Q: The target is a bacterial FHA domain-containing protein, with this sequence: MNNSKQSSRLIGWLISYDLDALGKAYEIRAGRTLITSGNGDGRRTITISSSDLSAPHLAMNASAKHTLQVQDIFSEAGSFITRNGSSEEQPLSGPAEIKHGDWLRIGTKARFQLCLIDGPAR
The starting binder is a nanobody, numbered sequentially along its chain: EVQLVESGGGLVQPGGSLRLSCTASGMIYGDNFMGWYRQAPGNQRELAATIRNDGSAYYADSVKGRFTISRDKNTVYLQMNSLKPEDTAVYYCHLLMIDDNLRPAIYWGQGTQVTVSS

The predicted pose of the binder on its target:
């Protein structure tokens, strides 16, 4: 029942060098997106093939005002945030806003930096 | 409160088929998944298959191509074909719901035994 003719506003990217040494970028568009392992092909998912990610692992709400909130959804290996400019990693235990330059680690290996387009609130 | 009622397990020879069903009673909301985890003796519970409310299905590598998950509103079905002894486990229905504020809730059924033996 996926009739997704609608384009969602691009607000940024998650970028990782842990999955490909040349880097991989995943678009973040307004709306709900899930980060997951497995073989799913569903719309509004980012699929990462890794034995230490759950299916689903993390939920994201991206707003058209260029904000991103994330929530770990009972993952086995967890999700973690490092704020831009900090060396201290913290577990995600509840919904959290991720800001431009912050780092997100999903599972045991994959780290992503969030790049947000300075957005449109005007 | 959501309750999950499972059915359809049993004993089958290798190469056989079984169909599991699970019905959720109670309020289901938001972005949600219904599906099946399984647990063999001595092992951790692991995903077999789950399906999102938009119809997107997700499978463990060990069952892809042999298991098919489908859903009709509050009822999820798992068609298990070409069963192997390694599929022997207790299969637990699960429901995961994520509300508009990203608050998750998860529910489990009581489990149904699937035994594949020659």
């Amino acid at each position: 029942m996926n009739n997704s003719k609608q384009s969602s506003r691009l607000i940024g990217w998650l970028i990782s060098y842990d999955l490909d040494a040349l880097g991989k970028a995943y678009e973040i568009r307004a709306g709900r997106t899930l980060i997951t392992s497995g073989n799913g092909d569903g719309r509004r998912t980012i699929t990462i093939s890794s034995s230490d990610l759950s299916a689903p692992h993390l939920a994201m709400n991206a707003s058209a005002k260029h904000t991103l909130q994330v929530q770990d959804i009972f993952s086995e290996a967890g999700s973690f945030i490092t704020r831009n400019g900090s060396s201290e990693e913290q577990p995600l235990s509840g919904p959290a806003e991720i800001k431009h330059g912050d780092w997100l680690r999903i599972g045991t290996k994959a780290r992503f930096q969030l790049c947000l387009i300075d957005g449109p609130a005007r | 409160e959501v309750q999950l009622v499972e059915s359809g397990g049993g004993l089958v020879q290798p190469g056989g088929s079984l169909r599991l069903s699970c019905t959720a009673s109670g309020m289901i909301y938001g972005d949600n998944f219904m599906g099946w985890y399984r647990q063999a003796p001595g092992n951790q519970r692991e995903l077999a298959a789950t399906i999102r409310n938009d119809g997107s299905a997700y499978y463990a590598d060990s069952v892809k191509g042999r298991f098919t998950i489908s859903r009709d509103k509050n009822t999820v079905y798992l068609q298990m074909n070409s069963l192997k002894p390694e599929d022997t486990a207790v299969y637990y229905c699960h429901l995961l719901m994520i509300d508009d504020n990203l608050r998750p809730a998860i529910y489990w059924g009581q489990g149904t035994q699937v035994t594949v033996s020659s």
Where do they meet?

A: The structures are predictions, and every verdict on binding is computed from them rather than measured. The nanobody covers target strands bearing R32, L34, A59, N61 and Q69 to Q71, along with loops bearing N39, R43, P56, I73 and F74. Its CDR1 and CDR2 gather around the target's L34, while CDR3 reaches from R32 across to F74.

Q: The first mutant is M97→I, in CDR3. What does the methionine touch?

A: Nothing on the target consistently. Even so, the modelled interface deteriorates, and the mutant has no reliable placement. Contacts do not explain this, though a branched side chain might disturb the base of the loop.

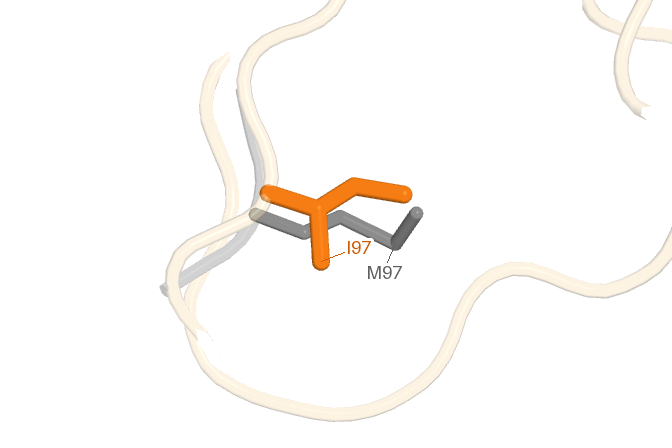
M97→I, with no target residue near enough to draw; close-ups show old side chains in gray, new ones in orange and target residues in blue. Each close-up shows one of several predicted models, with close polar atoms joined by dashes; the description keeps to bonds found in a majority of the models.

Q: What about F33→Y in CDR1?

A: The binder's F33 rests against the target's L34 and P56. With tyrosine the modelled interface deteriorates, and the docking becomes uncertain. This nonpolar patch may have neither room nor a partner for the added hydroxyl.

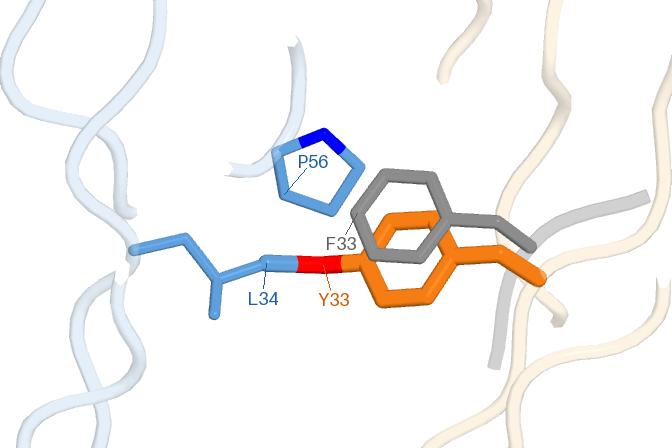
F33→Y beside the target's L34 and P56.

Q: And Y59→L + D100→L?

A: Y59 in CDR2 grazes the target's G38 and N39, and the backbone of D100 in CDR3 hydrogen-bonds to the target's N61. The modelled interface deteriorates sharply, leaving no dependable arrangement. Leucine could in principle keep a backbone bond, so altered loop shape is a possibility, but either mutation could be responsible.

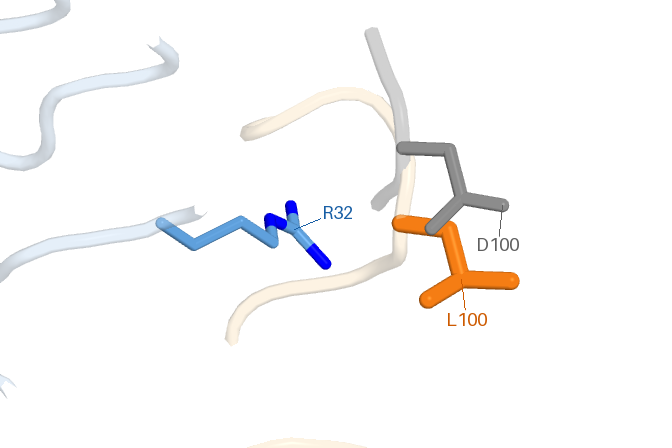
D100→L near the target's R32.

Q: How does D54→Y + S56→H fare in CDR2?

A: Both original residues lie at the fringe, D54 brushing the target's N2 and R43, and S56 its G42 and R43. The pair makes the modelled interface deteriorate, and the binder's position is unclear. Rings may crowd this edge, or a negative charge near R43 may be missed.

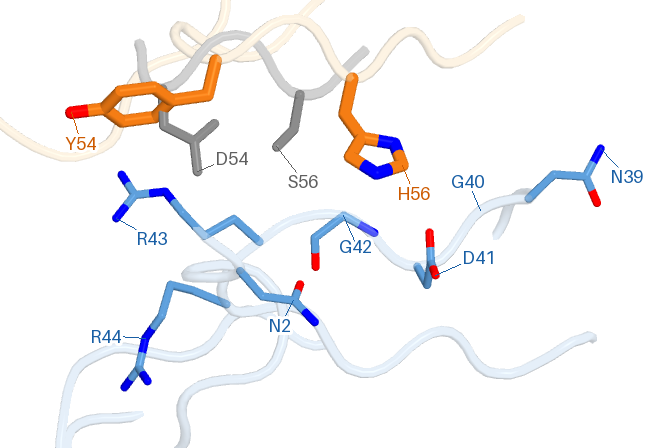
D54→Y + S56→H with the target's N2 and N39 to R44.

Q: What happens with R52→H + L102→E?

A: R52 in CDR2 leans on the target's L34 and hydrogen-bonds to its R43 backbone, despite the like charge of R44 nearby. L102 in CDR3 nestles among the target's R32, A59, N61, Q69, V70 and Q71. A large deterioration of the modelled interface follows, with no trustworthy complex. Histidine lacks arginine's reach and glutamate is costly to bury, so both are suspects.

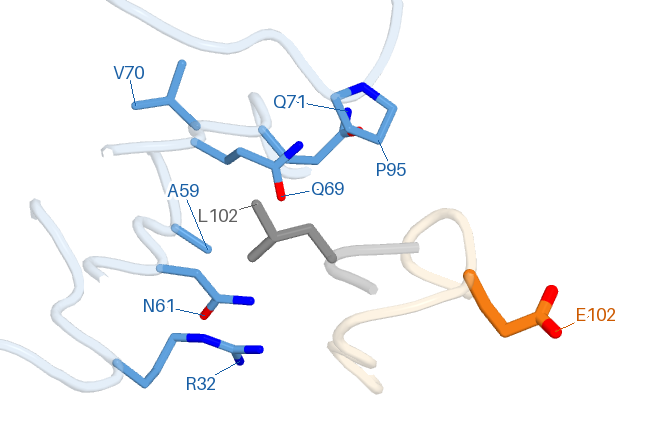
L102→E, laid onto the earlier design's pose, among target residues including A59, N61, Q69 and Q71.

Q: What does I98→M do?

A: I98 in CDR3 sits against the target's A59 and I73. The modelled interface deteriorates, and no clear binding position emerges. Methionine is also hydrophobic, so the spot probably prefers isoleucine's compact, branched shape.

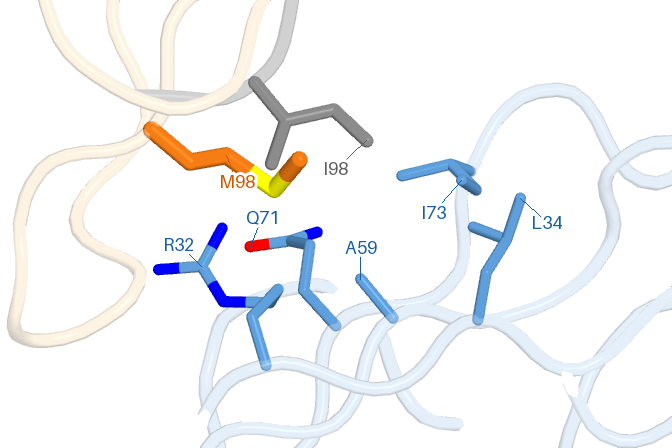
I98→M with the target's R32, L34, A59, Q71 and I73.

Q: And P104→K, also in CDR3?

A: The proline lies against the target's Q71, I73 and F74. The modelled interface improves greatly, making this mutant the incumbent. K104 keeps contact with I73 and hydrogen-bonds to the target backbone at D72 and I73. Its long chain and amine probably suit a spot where a hydrophobic side chain adjoins free carbonyls.

Other contacts shift too. The binder's Y37 and W108 now reach the target's F74, its Y58 trades T45 for A55, and its D61 and K64 let go of N39.

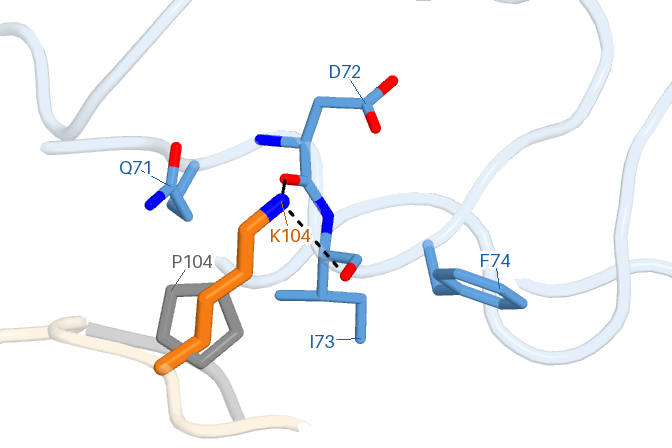
P104→K beside the target's Q71, D72, I73 and F74.

Q: With K104 in place, what about L96→S + D100→Q?

A: In the incumbent, L96 in CDR3 touches the target's I73, and D100 retains its backbone bond to N61. The modelled interface deteriorates markedly, without a settled docking. Serine may leave a hydrophobic gap, although the D100 mutation could matter as much.

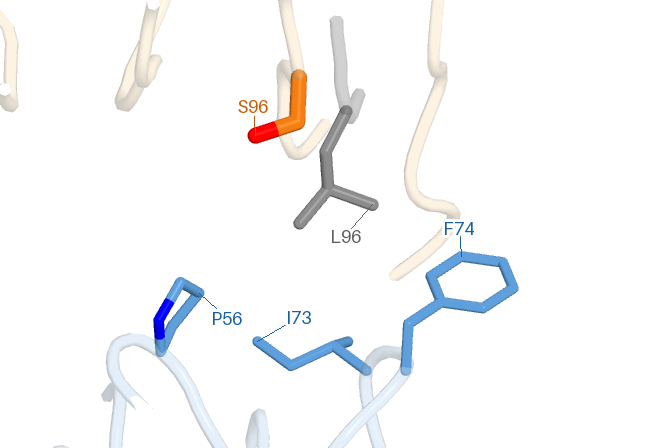
L96→S near the target's P56, I73 and F74.

Q: How does F33→I turn out?

A: The ring still covers the target's L34 and P56. Replacing it makes the modelled interface deteriorate severely, and the binder cannot be placed with confidence. Taken with the tyrosine result, this suggests that the patch needs a flat, wholly nonpolar ring.

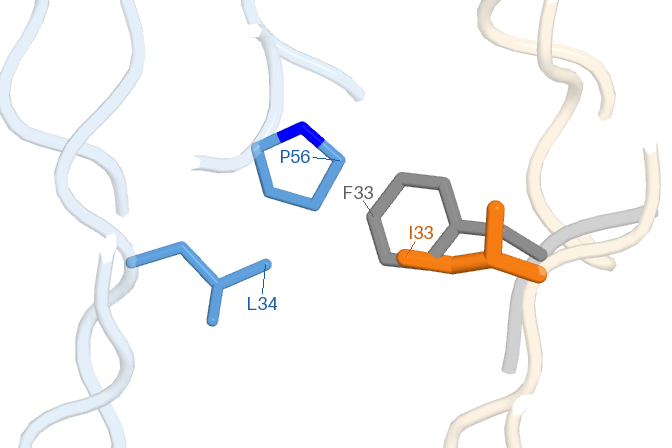
F33→I with the target's L34 and P56.

Q: What about L102→Y?

A: L102 now sits among the target's A59, N61, Q69, V70, Q71 and P95. Here the modelled interface deteriorates a great deal, and no firm arrangement appears. The hollow probably fits leucine too closely to accept a long, rigid ring.

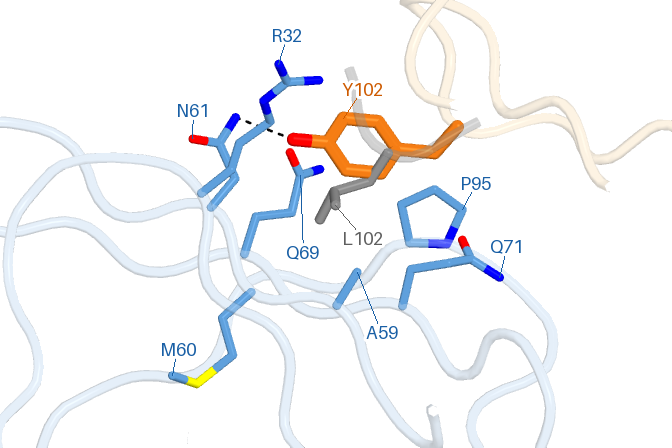
L102→Y among target residues including A59, N61, Q69, Q71 and P95.

Q: And I106→R in CDR3?

A: I106 contacts the target's F74. The modelled interface improves, and this mutant takes over as incumbent. R106 also lies against F74, which the binder's L96 regains and its W108 leaves. Arginine can lay its chain or its charged group on an aromatic ring while staying partly in water, which may explain the gain.

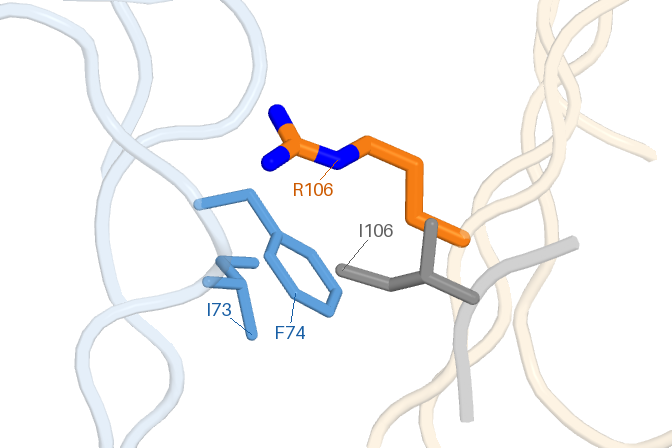
I106→R beside the target's I73 and F74.

Q: Carrying K104 and R106, what does L102→V give?

A: Leucine fills the hollow lined by the target's A59, N61 and Q69 to Q71. With valine, the modelled interface deteriorates steeply. V102 touches Q69 and Q71 and makes a backbone hydrogen bond to Q71, but loses A59, N61 and V70. It seems too short to fill the space.

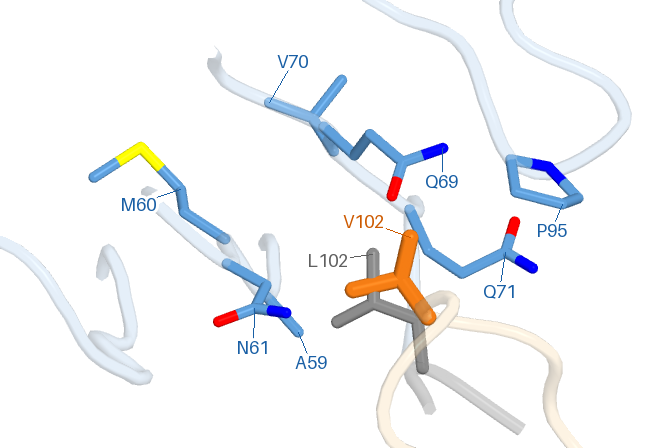
L102→V with target residues including A59, N61, Q69, V70 and Q71.

Q: What comes of S56→K?

A: The serine only skims the target's D41 and G42. The modelled interface deteriorates. Lysine makes glancing contact with G40, D41 and G42 without a salt bridge, and the binder's R52 loses its hydrogen bond to the R43 backbone. A larger residue here may unsettle how CDR2 meets this loop.

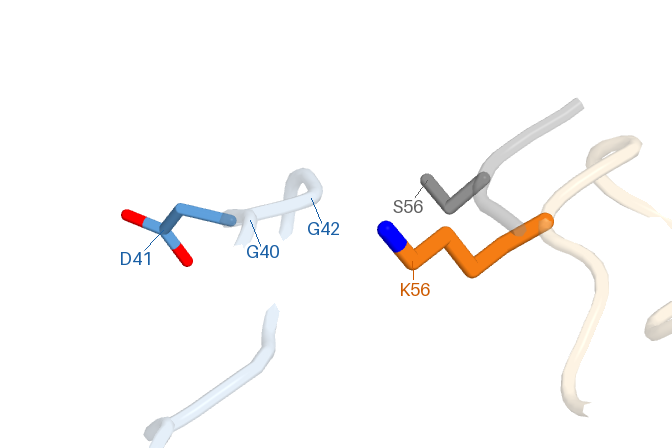
S56→K near the target's G40, D41 and G42.

Q: And D31→W in CDR1?

A: D31 forms a salt bridge with the target's R32. This mutant's modelled interface deteriorates substantially. Tryptophan spreads over the target's R32, T33 and L34, but that wider contact apparently cannot replace the charge pairing.

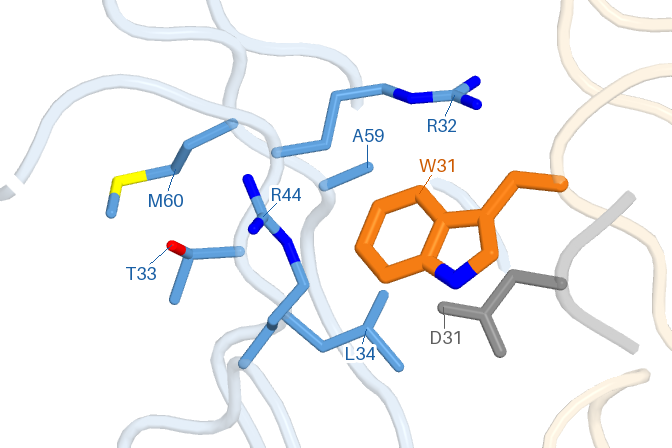
D31→W with target residues including R32, T33 and L34.

Q: What about L102→N?

A: The incumbent's leucine occupies the same hollow, between the target's A59, N61 and Q69 to Q71. Asparagine brings a heavy deterioration of the modelled interface and leaves the docking unresolved. It is close to leucine in size, so polarity is the likely problem, even though amides line the hollow.

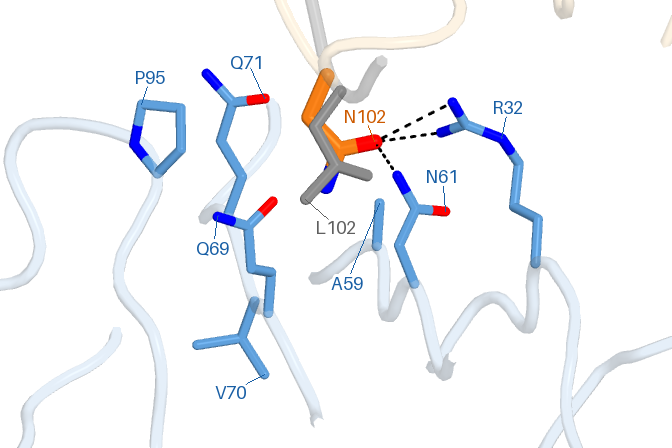
L102→N among target residues including A59, N61, Q69, V70 and Q71.

Q: How does D31→Y + R106→T fare?

A: D31 pairs with the target's R32, and R106 rests on its F74. The modelled interface deteriorates drastically, with no credible placement. Losing the salt bridge would fit the tryptophan result, but threonine's shorter reach toward F74 may contribute.

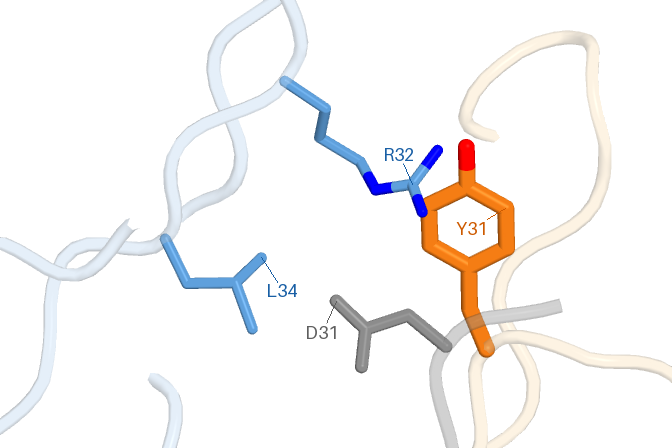
D31→Y, laid onto the earlier design's pose, beside the target's R32 and L34.

Q: And F33→P?

A: F33 remains against the target's L34 and P56. Once it becomes proline, the modelled interface deteriorates strongly and the binder's orientation is uncertain. Proline removes the aromatic surface that this patch seems to need, and may also distort the backbone.

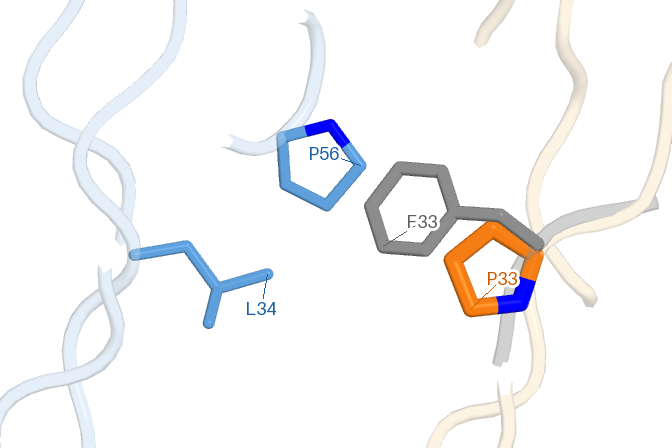
F33→P next to the target's L34 and P56.

Q: What does A57→T + L96→I do?

A: A57 in CDR2 has no lasting target contact, while L96 meets the target's P56 and F74. The modelled interface improves, so this mutant becomes the incumbent. T57 lightly brushes the target's N39 and G40, and I96 adds I73 to the leucine's contacts. Isoleucine may fit that hydrophobic cluster more snugly, but neither mutation appears alone, so the credit cannot be assigned.

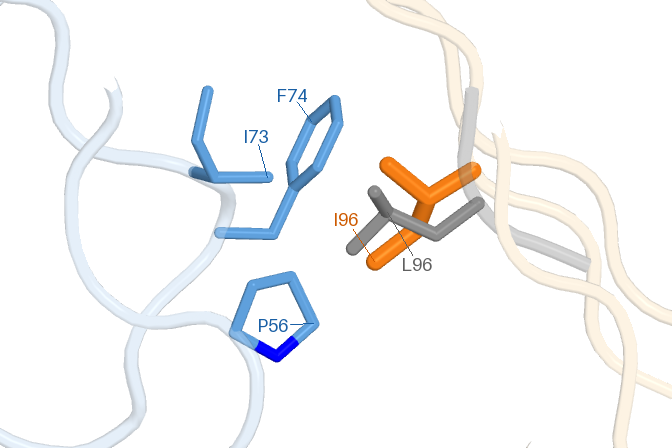
L96→I with the target's P56, I73 and F74.

Q: Which design comes out best overall?

A: That last mutant, carrying A57→T + L96→I + P104→K + I106→R. Its interface is confidently predicted and improves greatly on the start. Its sequence is: EVQLVESGGGLVQPGGSLRLSCTASGMIYGDNFMGWYRQAPGNQRELAATIRNDGSTYYADSVKGRFTISRDKNTVYLQMNSLKPEDTAVYYCHLIMIDDNLRKARYWGQGTQVTVSS

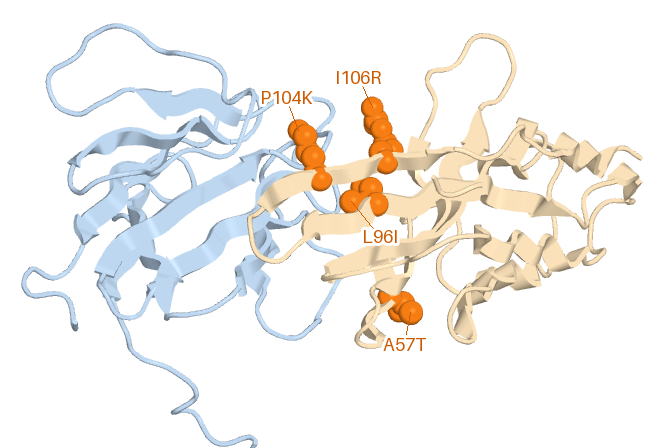
The final complex, with the target in pale blue, the binder in pale orange and side chains that differ from the start as orange spheres.

Q: So what does this target want from a binder?

A: The predictions favor closely fitted hydrophobic side chains: phenylalanine at binder position 33 over the target's L34 and P56, isoleucine at 98 against A59 and I73, and leucine at 102 in the hollow by N61 and Q71. At 96, isoleucine facing P56, I73 and F74 is favored in company with T57.

Around these, they favor an acidic residue at 31 for the target's R32, lysine at 104 to reach the backbone at D72, and arginine at 106 against F74. The best design also keeps R52 bonded to the R43 backbone, Y58 against T36, G40 and A55, and backbone bonds from D99 and D100 to R32 and N61, though no mutant tests these alone.

The predictions argue against trading the salt bridge for aromatic bulk, altering the ring at 33, putting larger, smaller or polar residues at 102, and enlarging 56. Even similar hydrophobic residues fare worse at 97 and 98, so the predictions favor matching shape as well as chemistry.